# Nanobody substitutions against dTTP/UTP pyrophosphatase

The target is dTTP/UTP pyrophosphatase: MRKIILASGSPRRKELLELASVPFEIVVSEVEETIGAYSSPSDIVMSLALQKASAVAENNSDHIVLGADTIVTYESRILGKPSNEDEAKEMLQLLSGKTHEVYTGVAIIAKEKTVTFYERTEVTFWELTEEEIDTYVASKEPFDKAGSYGIQGKGSIFVQNIQGDYYSVVGLPIARLVRELKQFDIDVTHA

The starting nanobody binder, numbered sequentially along its chain: EVQLVESGGGVVQPGGSLRLSCAASGFPLSFYGMSWVRQAPGKGPEWVSYISRLGLYTRYADSVKGRFTISRDNSKNTLYLQMNSLRPEDTALYYCAKPSGRDLRRFGKLSSQGTLVTVSS

Computed backbone of the complex, before any changes:
């Protein structure tokens, strides 16, 4: 029986797969990620997801390997993870009171085929005060998250509403993923 | 190929002004906060100034506060340093660099040639 391997060290993605009752193992490979100069956000997340999955699949060819990547965009700007407190504050100030986009790409690699897909979600923030931003950045929560926030945890209070898939904003579009896994003879509805 | 090319240096009298440029190629400058670093003759590199990715936050060494202004134009992939009220102690080779780690005053390897500023009385 083929195993499902999650090629991600993200605790959030681990929790989401557990929530969906998908049995899996975690294997993470260190891979240097590359972004093309003129790629759309959807192409970027699918390409990075595929790069992560491919790195792990190289030594796990008899299994199903999942890769994922999440980016935050606003007005055509890609907001990666902040490198320091000033960048985290800067990103949160940019997103304050605005609607931004979150893209999560997924790659599924097996011996017989490779599938990629993405989900796009709009996220609207309340207007944030300087104190709210400073307090959140001091918690150190922003530094492993694109756009300097997580919709779970302490950053949850920033989000006014979303249009799309909450789980995709967290890091993995589990409903769509479960449906795509049927193409690989994985059906978790009988768990 | 990733490159940073500094320009705009020259010889100037004390009290004068210069504007330095740092042109980036092979990567989007907008992905990074950036710093100016200088190295005076016979001394180690000294952090001068920092600007965040979108330009909302700037930081300056105490020795240059009020005289120097860092700026960036991400559409031109270029970083600037406006230097006013120049003093002989500002004489140095000036480099642009990415900050190293979370301390803004630390910087990565200086791999460019820099641009020379000489302030002579």
């Amino acid at each position: 029986m083929r195993k499902i391997i999650l090629a991600s060290g993200s605790p959030r993605r681990k929790e989401l797969l557990e929530l969906a009752s998908v049995p899996f193992e975690i294997v993470v490979s260190e891979v240097e990620e590359t972004i093309g100069a003129y790629s759309s956000p959807s192409d970027i997340v699918m390409s990075l997801a595929l790069q992560k999955a491919s790195a792990v699949a190289e030594n796990n060819s008899d299994h199903i390997v999942l890769g994922a990547d999440t980016i935050v965009t606003y007005e055509s700007r890609i907001l990666g993870k902040p490198s320091n407190e000033d960048e985290a504050k800067e990103m949160l100030q940019l997103l304050s009171g605005k609607t931004h986009e979150v893209y999560t790409g997924v790659a599924i690699i097996a011996k017989e085929k490779t599938v990629t897909f993405y989900e796009r979600t709009e996220v609207t923030f309340w207007e944030l005060t300087e104190e709210e931003i400073d307090t959140y950045v001091a918690s150190k929560e922003p530094f492993d998250k694109a756009g300097s926030y997580g919709i779970q945890g302490k950053g949850s209070i920033f989000v006014q509403n979303i249009q799309g898939d909450y789980y995709s904003v967290v890091g993995l579009p589990i409903a769509r993923l479960v449906r795509e896994l049927k193409q690989f003879d994985i059906d978790v509805t009988h768990a | 190929e990733v490159q940073l090319v500094e320009s705009g240096g020259g010889v100037v009298q004390p009290g004068g002004s210069l504007r330095l440029s740092c042109a980036a190629s092979g990567f989007p400058l907008s992905f990074y906060g950036m710093s100016w670093v200088r190295q005076a003759p016979g001394k180690g590199p000294e952090w001068v100034s920092y600007i965040s990715r979108l330009g909302l936050y700037t930081r300056y060494a105490d020795s240059v506060k009020g005289r120097f202004t860092i700026s960036r134009d991400n559409s031109k992939n270029t970083l600037y340093l406006q230097m006013n009220s120049l003093r002989p102690e500002d004489t140095a080779l000036y480099y642009c660099a990415k900050p190293s780690g979370r301390d803004l005053r630390r910087f990565g390897k200086l791999s460019s040639q820099g641009t020379l500023v000489t302030v002579s009385s």

Every structure and binding effect described here is computed, not measured in an experiment.

1. Binder R102 rests against target F143, near the like-charged target K140. Should R to V at position 102 be considered a gain-of-binding substitution? No, it is predicted to lose binding, and R102 stays. The variant cannot be placed reliably on the target. Perhaps the long side chain's reach to F143 outweighs any repulsion from K140.

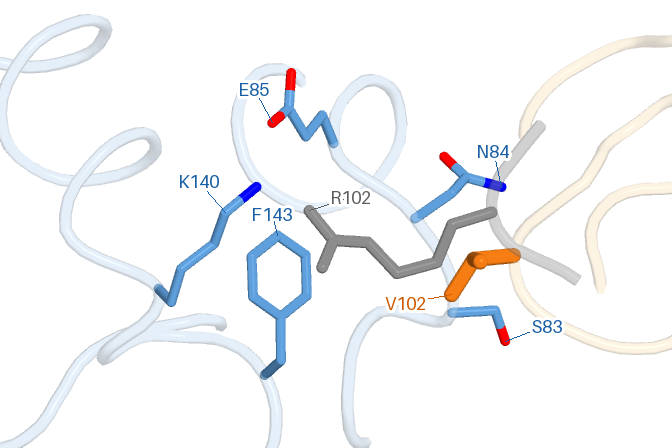
R to V at position 102, with the old side chain gray, the new one orange, and target residues including K140 and F143 blue. Throughout, dashed lines are the polar contacts of just the one model drawn; the discussion ignores those that don't recur across predictions.

2. Binder L54 touches target E90 and L94, and its backbone hydrogen-bonds to E90. True or false: compared with the best design so far, L to N at position 54 changes binding very little. False; predicted binding deteriorates sharply, so L54 stays. The new contacts are uncertain, but a polar amide is probably a poor partner for the target's nonpolar L94.

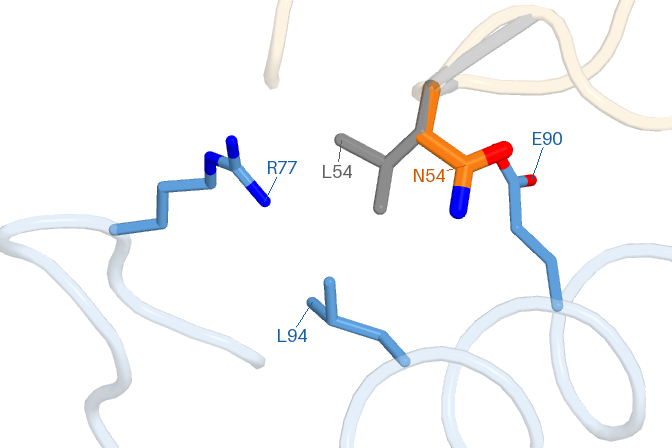
L to N at position 54, overlaid on the earlier pose, with target R77, E90 and L94.

3. Binder L56 lies against target E90. What happens to binding with L to D at position 56? Modelled binding decreases greatly, and the substitution is dropped. No dependable structure emerges, though aspartate would plausibly bring repelling negative charge close to E90.

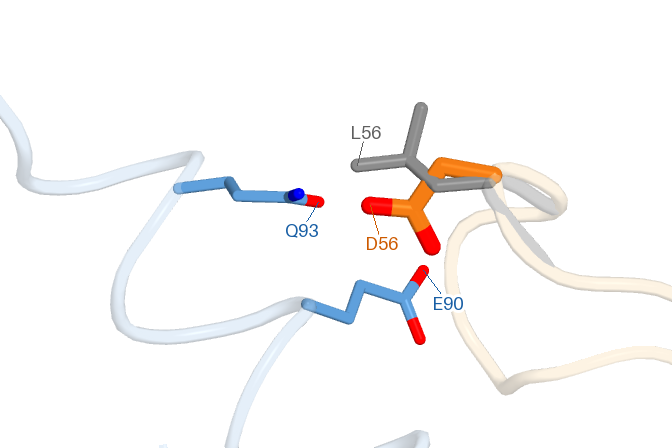
L to D at position 56, overlaid on the earlier pose, with target E90 and Q93.

4. Binder Y57 lies along target D86, K89, E90 and Q93, hydrogen-bonding to Q93. Does Y to F at position 57 gain binding? No, it is predicted to lose binding, and Y57 remains. The variant's placement is unclear, but phenylalanine lacks the hydroxyl, so losing the bond to Q93 is a likely cost.

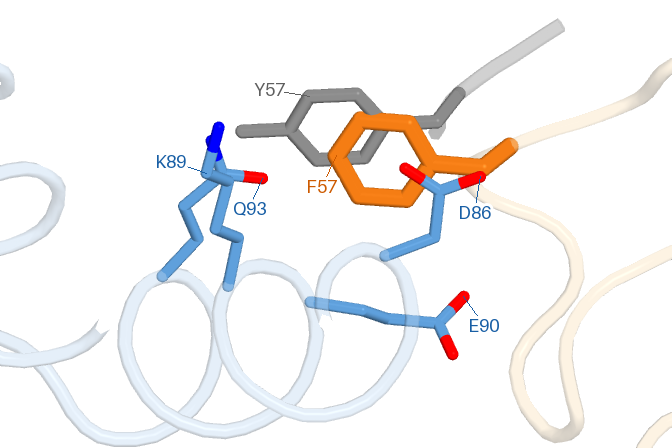
Y to F at position 57, with target D86, K89, E90 and Q93.

5. True or false: L to H at position 56, replacing the binder leucine that touches target E90, changes binding very little. False; computed binding deteriorates badly, and L56 is kept. Histidine's contacts are unresolved. Since it is usually neutral, charge alone seems not to explain the losses here, and leucine's nonpolar surface or shape probably matters.

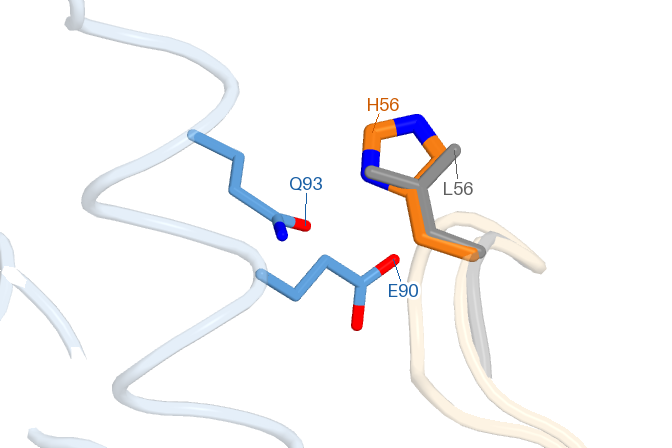
L to H at position 56, overlaid on the earlier pose, with target E90 and Q93.

6. Suppose R to N at position 102 replaces the binder arginine beside target F143 and K140. What happens to binding? It is expected to decrease, so R102 stays. There is no trustworthy arrangement to inspect. With both a nonpolar and a polar replacement falling short, arginine's length may be what counts.

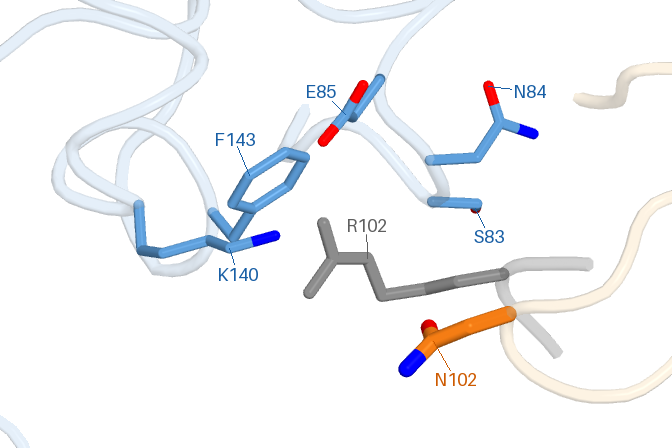
R to N at position 102, with target residues including K140 and F143.

7. Binder Y32 only grazes target E87. Should Y to T at position 32 count as a gain of binding? No, the predicted effect is about neutral, and Y32 is retained. Threonine also just brushes E87, suggesting that neither side chain contributes much.

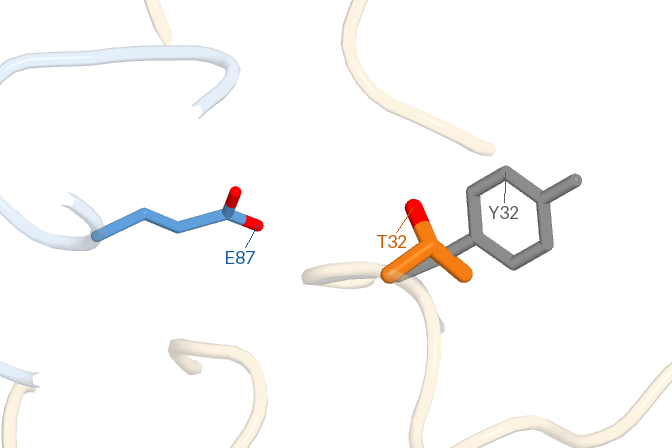
Y to T at position 32, with target E87.

8. Binder S52 hydrogen-bonds to target E90. True or false: S to T at position 52 makes little difference to binding. False; predicted binding improves, and this becomes the best design so far. T52 keeps the hydrogen bond and nestles against target D86, E87 and E90. Elsewhere, binder F31 gains contact with target I35, and binder L54 with target R77. The added methyl group probably fills space beside the target helix while the hydroxyl keeps its partner.

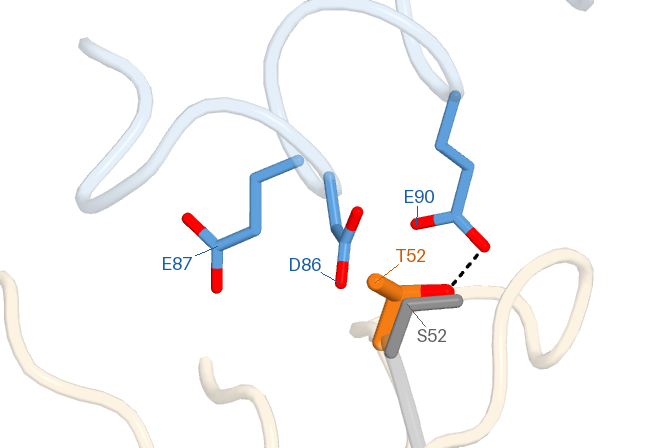
S to T at position 52, with target D86, E87 and E90.

9. Binder T52 now touches target D86, E87 and E90 and hydrogen-bonds to E90. What does T to N at position 52 do to binding? Predicted binding decreases steeply, so T52 stays. Asparagine's contacts cannot be assigned, but its larger amide may not fit where a small hydroxyl-bearing side chain does.

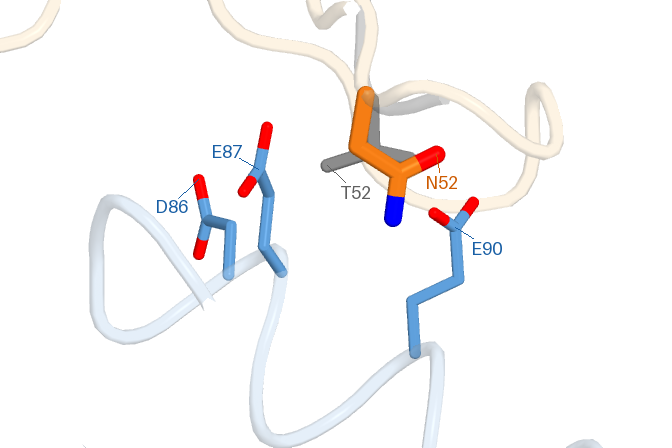
T to N at position 52, overlaid on the earlier pose, with target D86, E87 and E90.

10. Binder L54 contacts target R77, E90 and L94. Is L to V at position 54 a gain-of-binding substitution? No, computed binding is about the same, and L54 stays. Valine keeps the contact and backbone hydrogen bond with E90 but misses R77 and L94. Binder G33 also loses its backbone bond to target E87, and binder R53 its contact with target M91. The contacts do not explain why these losses cost so little.

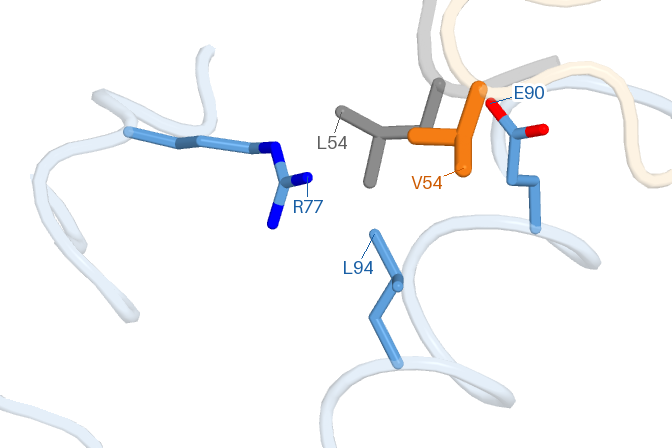
L to V at position 54, with target R77, E90 and L94.

11. Binder R59 forms a salt bridge with target D86. True or false: against the best design so far, R to K at position 59 hardly changes binding. False; modelled binding deteriorates, and R59 is kept. Lysine still makes the salt bridge, so the contacts alone do not account for the loss. Arginine's broad guanidinium group may pair better with the carboxylate.

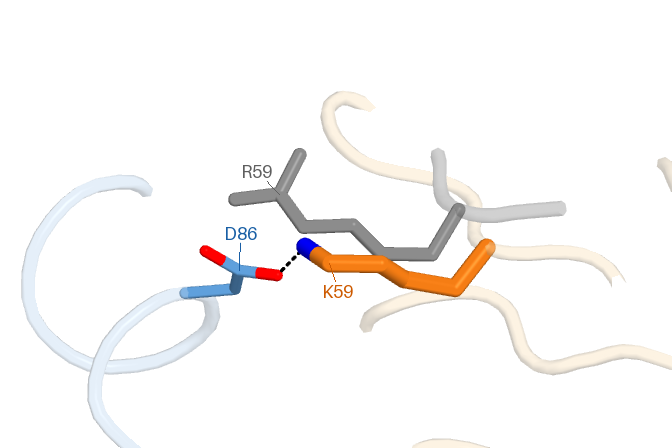
R to K at position 59, with target D86.

12. What happens to binding if R to W at position 59 replaces the binder's salt-bridge partner for target D86? It is predicted to decrease greatly, and R59 again stays. The bound arrangement is uncertain, but tryptophan has no charge to offer D86, and its bulk may be hard to accommodate.

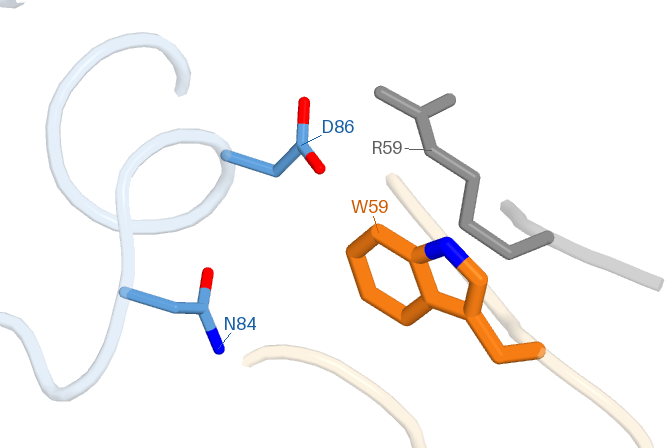
R to W at position 59, with target N84 and D86.

13. Binder F31 sits against target I35 and I78. Should F to Y at position 31 be considered a gain of binding? No, it is roughly neutral in the prediction, so F31 remains. Tyrosine only skims I78, and binder R53 loses contact with target M91. The contacts at position 31 therefore seem to carry little weight.

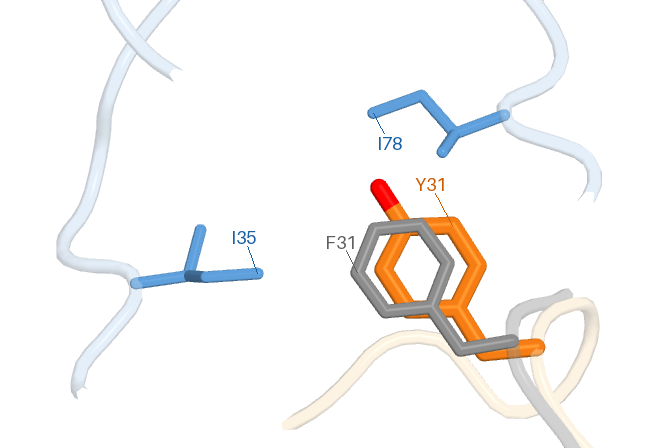
F to Y at position 31, with target I35 and I78.

14. Binder R53 forms a salt bridge with target E87, touches target M91 and hydrogen-bonds to the backbone of target K81. Its own backbone bonds to target E90. True or false: R to N at position 53 changes binding very little. False; predicted binding deteriorates severely, and R53 stays. No reliable contacts emerge, but a short, neutral asparagine presumably cannot both reach K81 and replace the charge pairing.

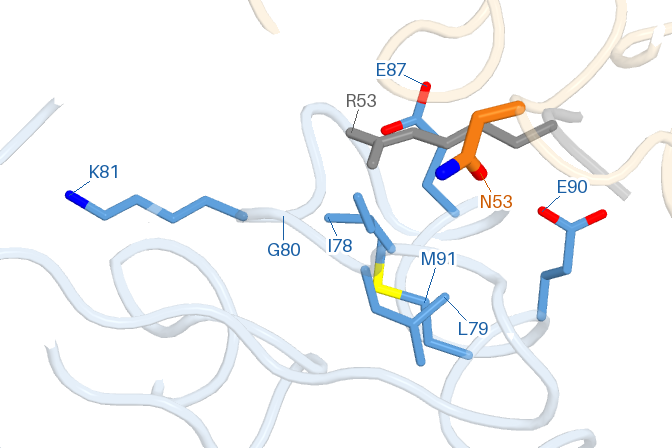
R to N at position 53, with target residues including K81, E87, E90 and M91.

15. Suppose R to Y at position 53 replaces that same binder arginine between target K81, E87 and M91. How does binding respond? Computed binding decreases markedly, and the substitution is set aside. Tyrosine's placement is in doubt. Size alone appears insufficient, so the site probably depends on arginine's charge and hydrogen-bond donors.

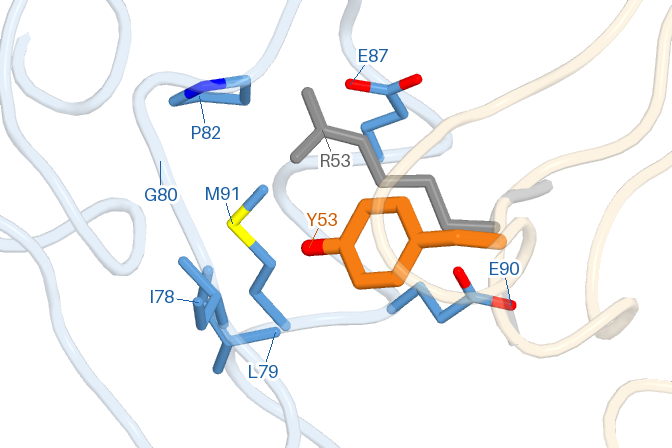
R to Y at position 53, with target residues including E87, E90 and M91.

16. In the best design so far, binder L56 touches target E90 and bonds to it through the backbone. Does L to E at position 56 gain binding? No, it is expected to lose a great deal, so L56 stays. The new contacts are unknown. Repulsion from E90 may contribute, but aspartate, histidine and glutamate together suggest that polar side chains suit this position poorly.

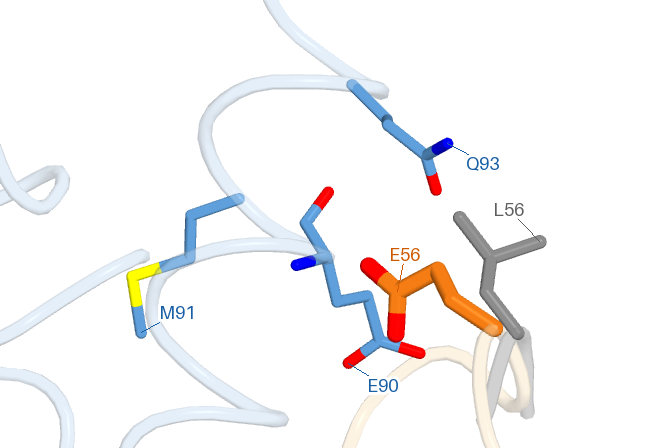
L to E at position 56, overlaid on the earlier pose, with target E90, M91 and Q93.

17. Binder L54 meets target R77, E90 and L94, with a backbone hydrogen bond to E90. True or false: L to F at position 54 leaves binding nearly unchanged. False; predicted binding improves, and F54 is carried forward. It keeps those contacts and also reaches target L79, while binder L56 gains contact with target L94. The larger ring likely spans more of the nonpolar surface between the target's strand and helix.

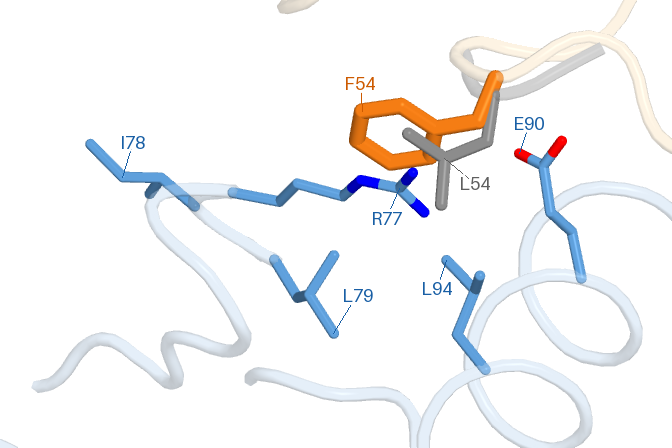
L to F at position 54, with target R77, I78, L79, E90 and L94.

The best design overall combines S to T at position 52 with L to F at position 54. It is predicted to bind far better than the start, with moderate confidence in the modelled interface.

Its sequence: EVQLVESGGGVVQPGGSLRLSCAASGFPLSFYGMSWVRQAPGKGPEWVSYITRFGLYTRYADSVKGRFTISRDNSKNTLYLQMNSLRPEDTALYYCAKPSGRDLRRFGKLSSQGTLVTVSS

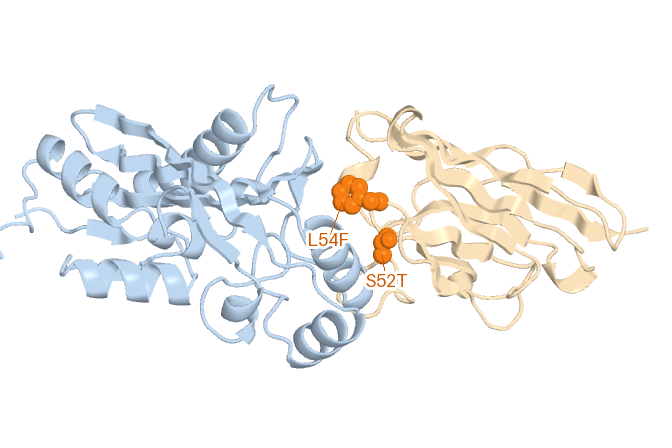
The final complex, with the target pale blue, the binder pale orange and the side chains that differ from the start as orange spheres.

The predictions favor a binder that grips the acidic face of the target helix running from D86 to L94, chiefly through binder positions 52 to 59. Target E90 is the hub, accepting hydrogen bonds from binder T52 and from the binder backbone at positions 53 to 56.

On the binder, they favor a small hydroxyl-bearing residue at 52, preferably threonine, and arginines at 53 and 59 to pair with target E87 and D86. Position 54 suits a nonpolar side chain, with phenylalanine the best of those tried. Leucine is preferred at 56, tyrosine at 57 for its bond to target Q93, and arginine at 102 beside target F143. Binder positions 31 and 32 each tolerate the one substitution tried.

The predictions argue against polar residues at 54 and 56, asparagine at 52, removing the hydroxyl at 57, and replacing the arginines at 53, 59 or 102, even when lysine preserves the charge at 59.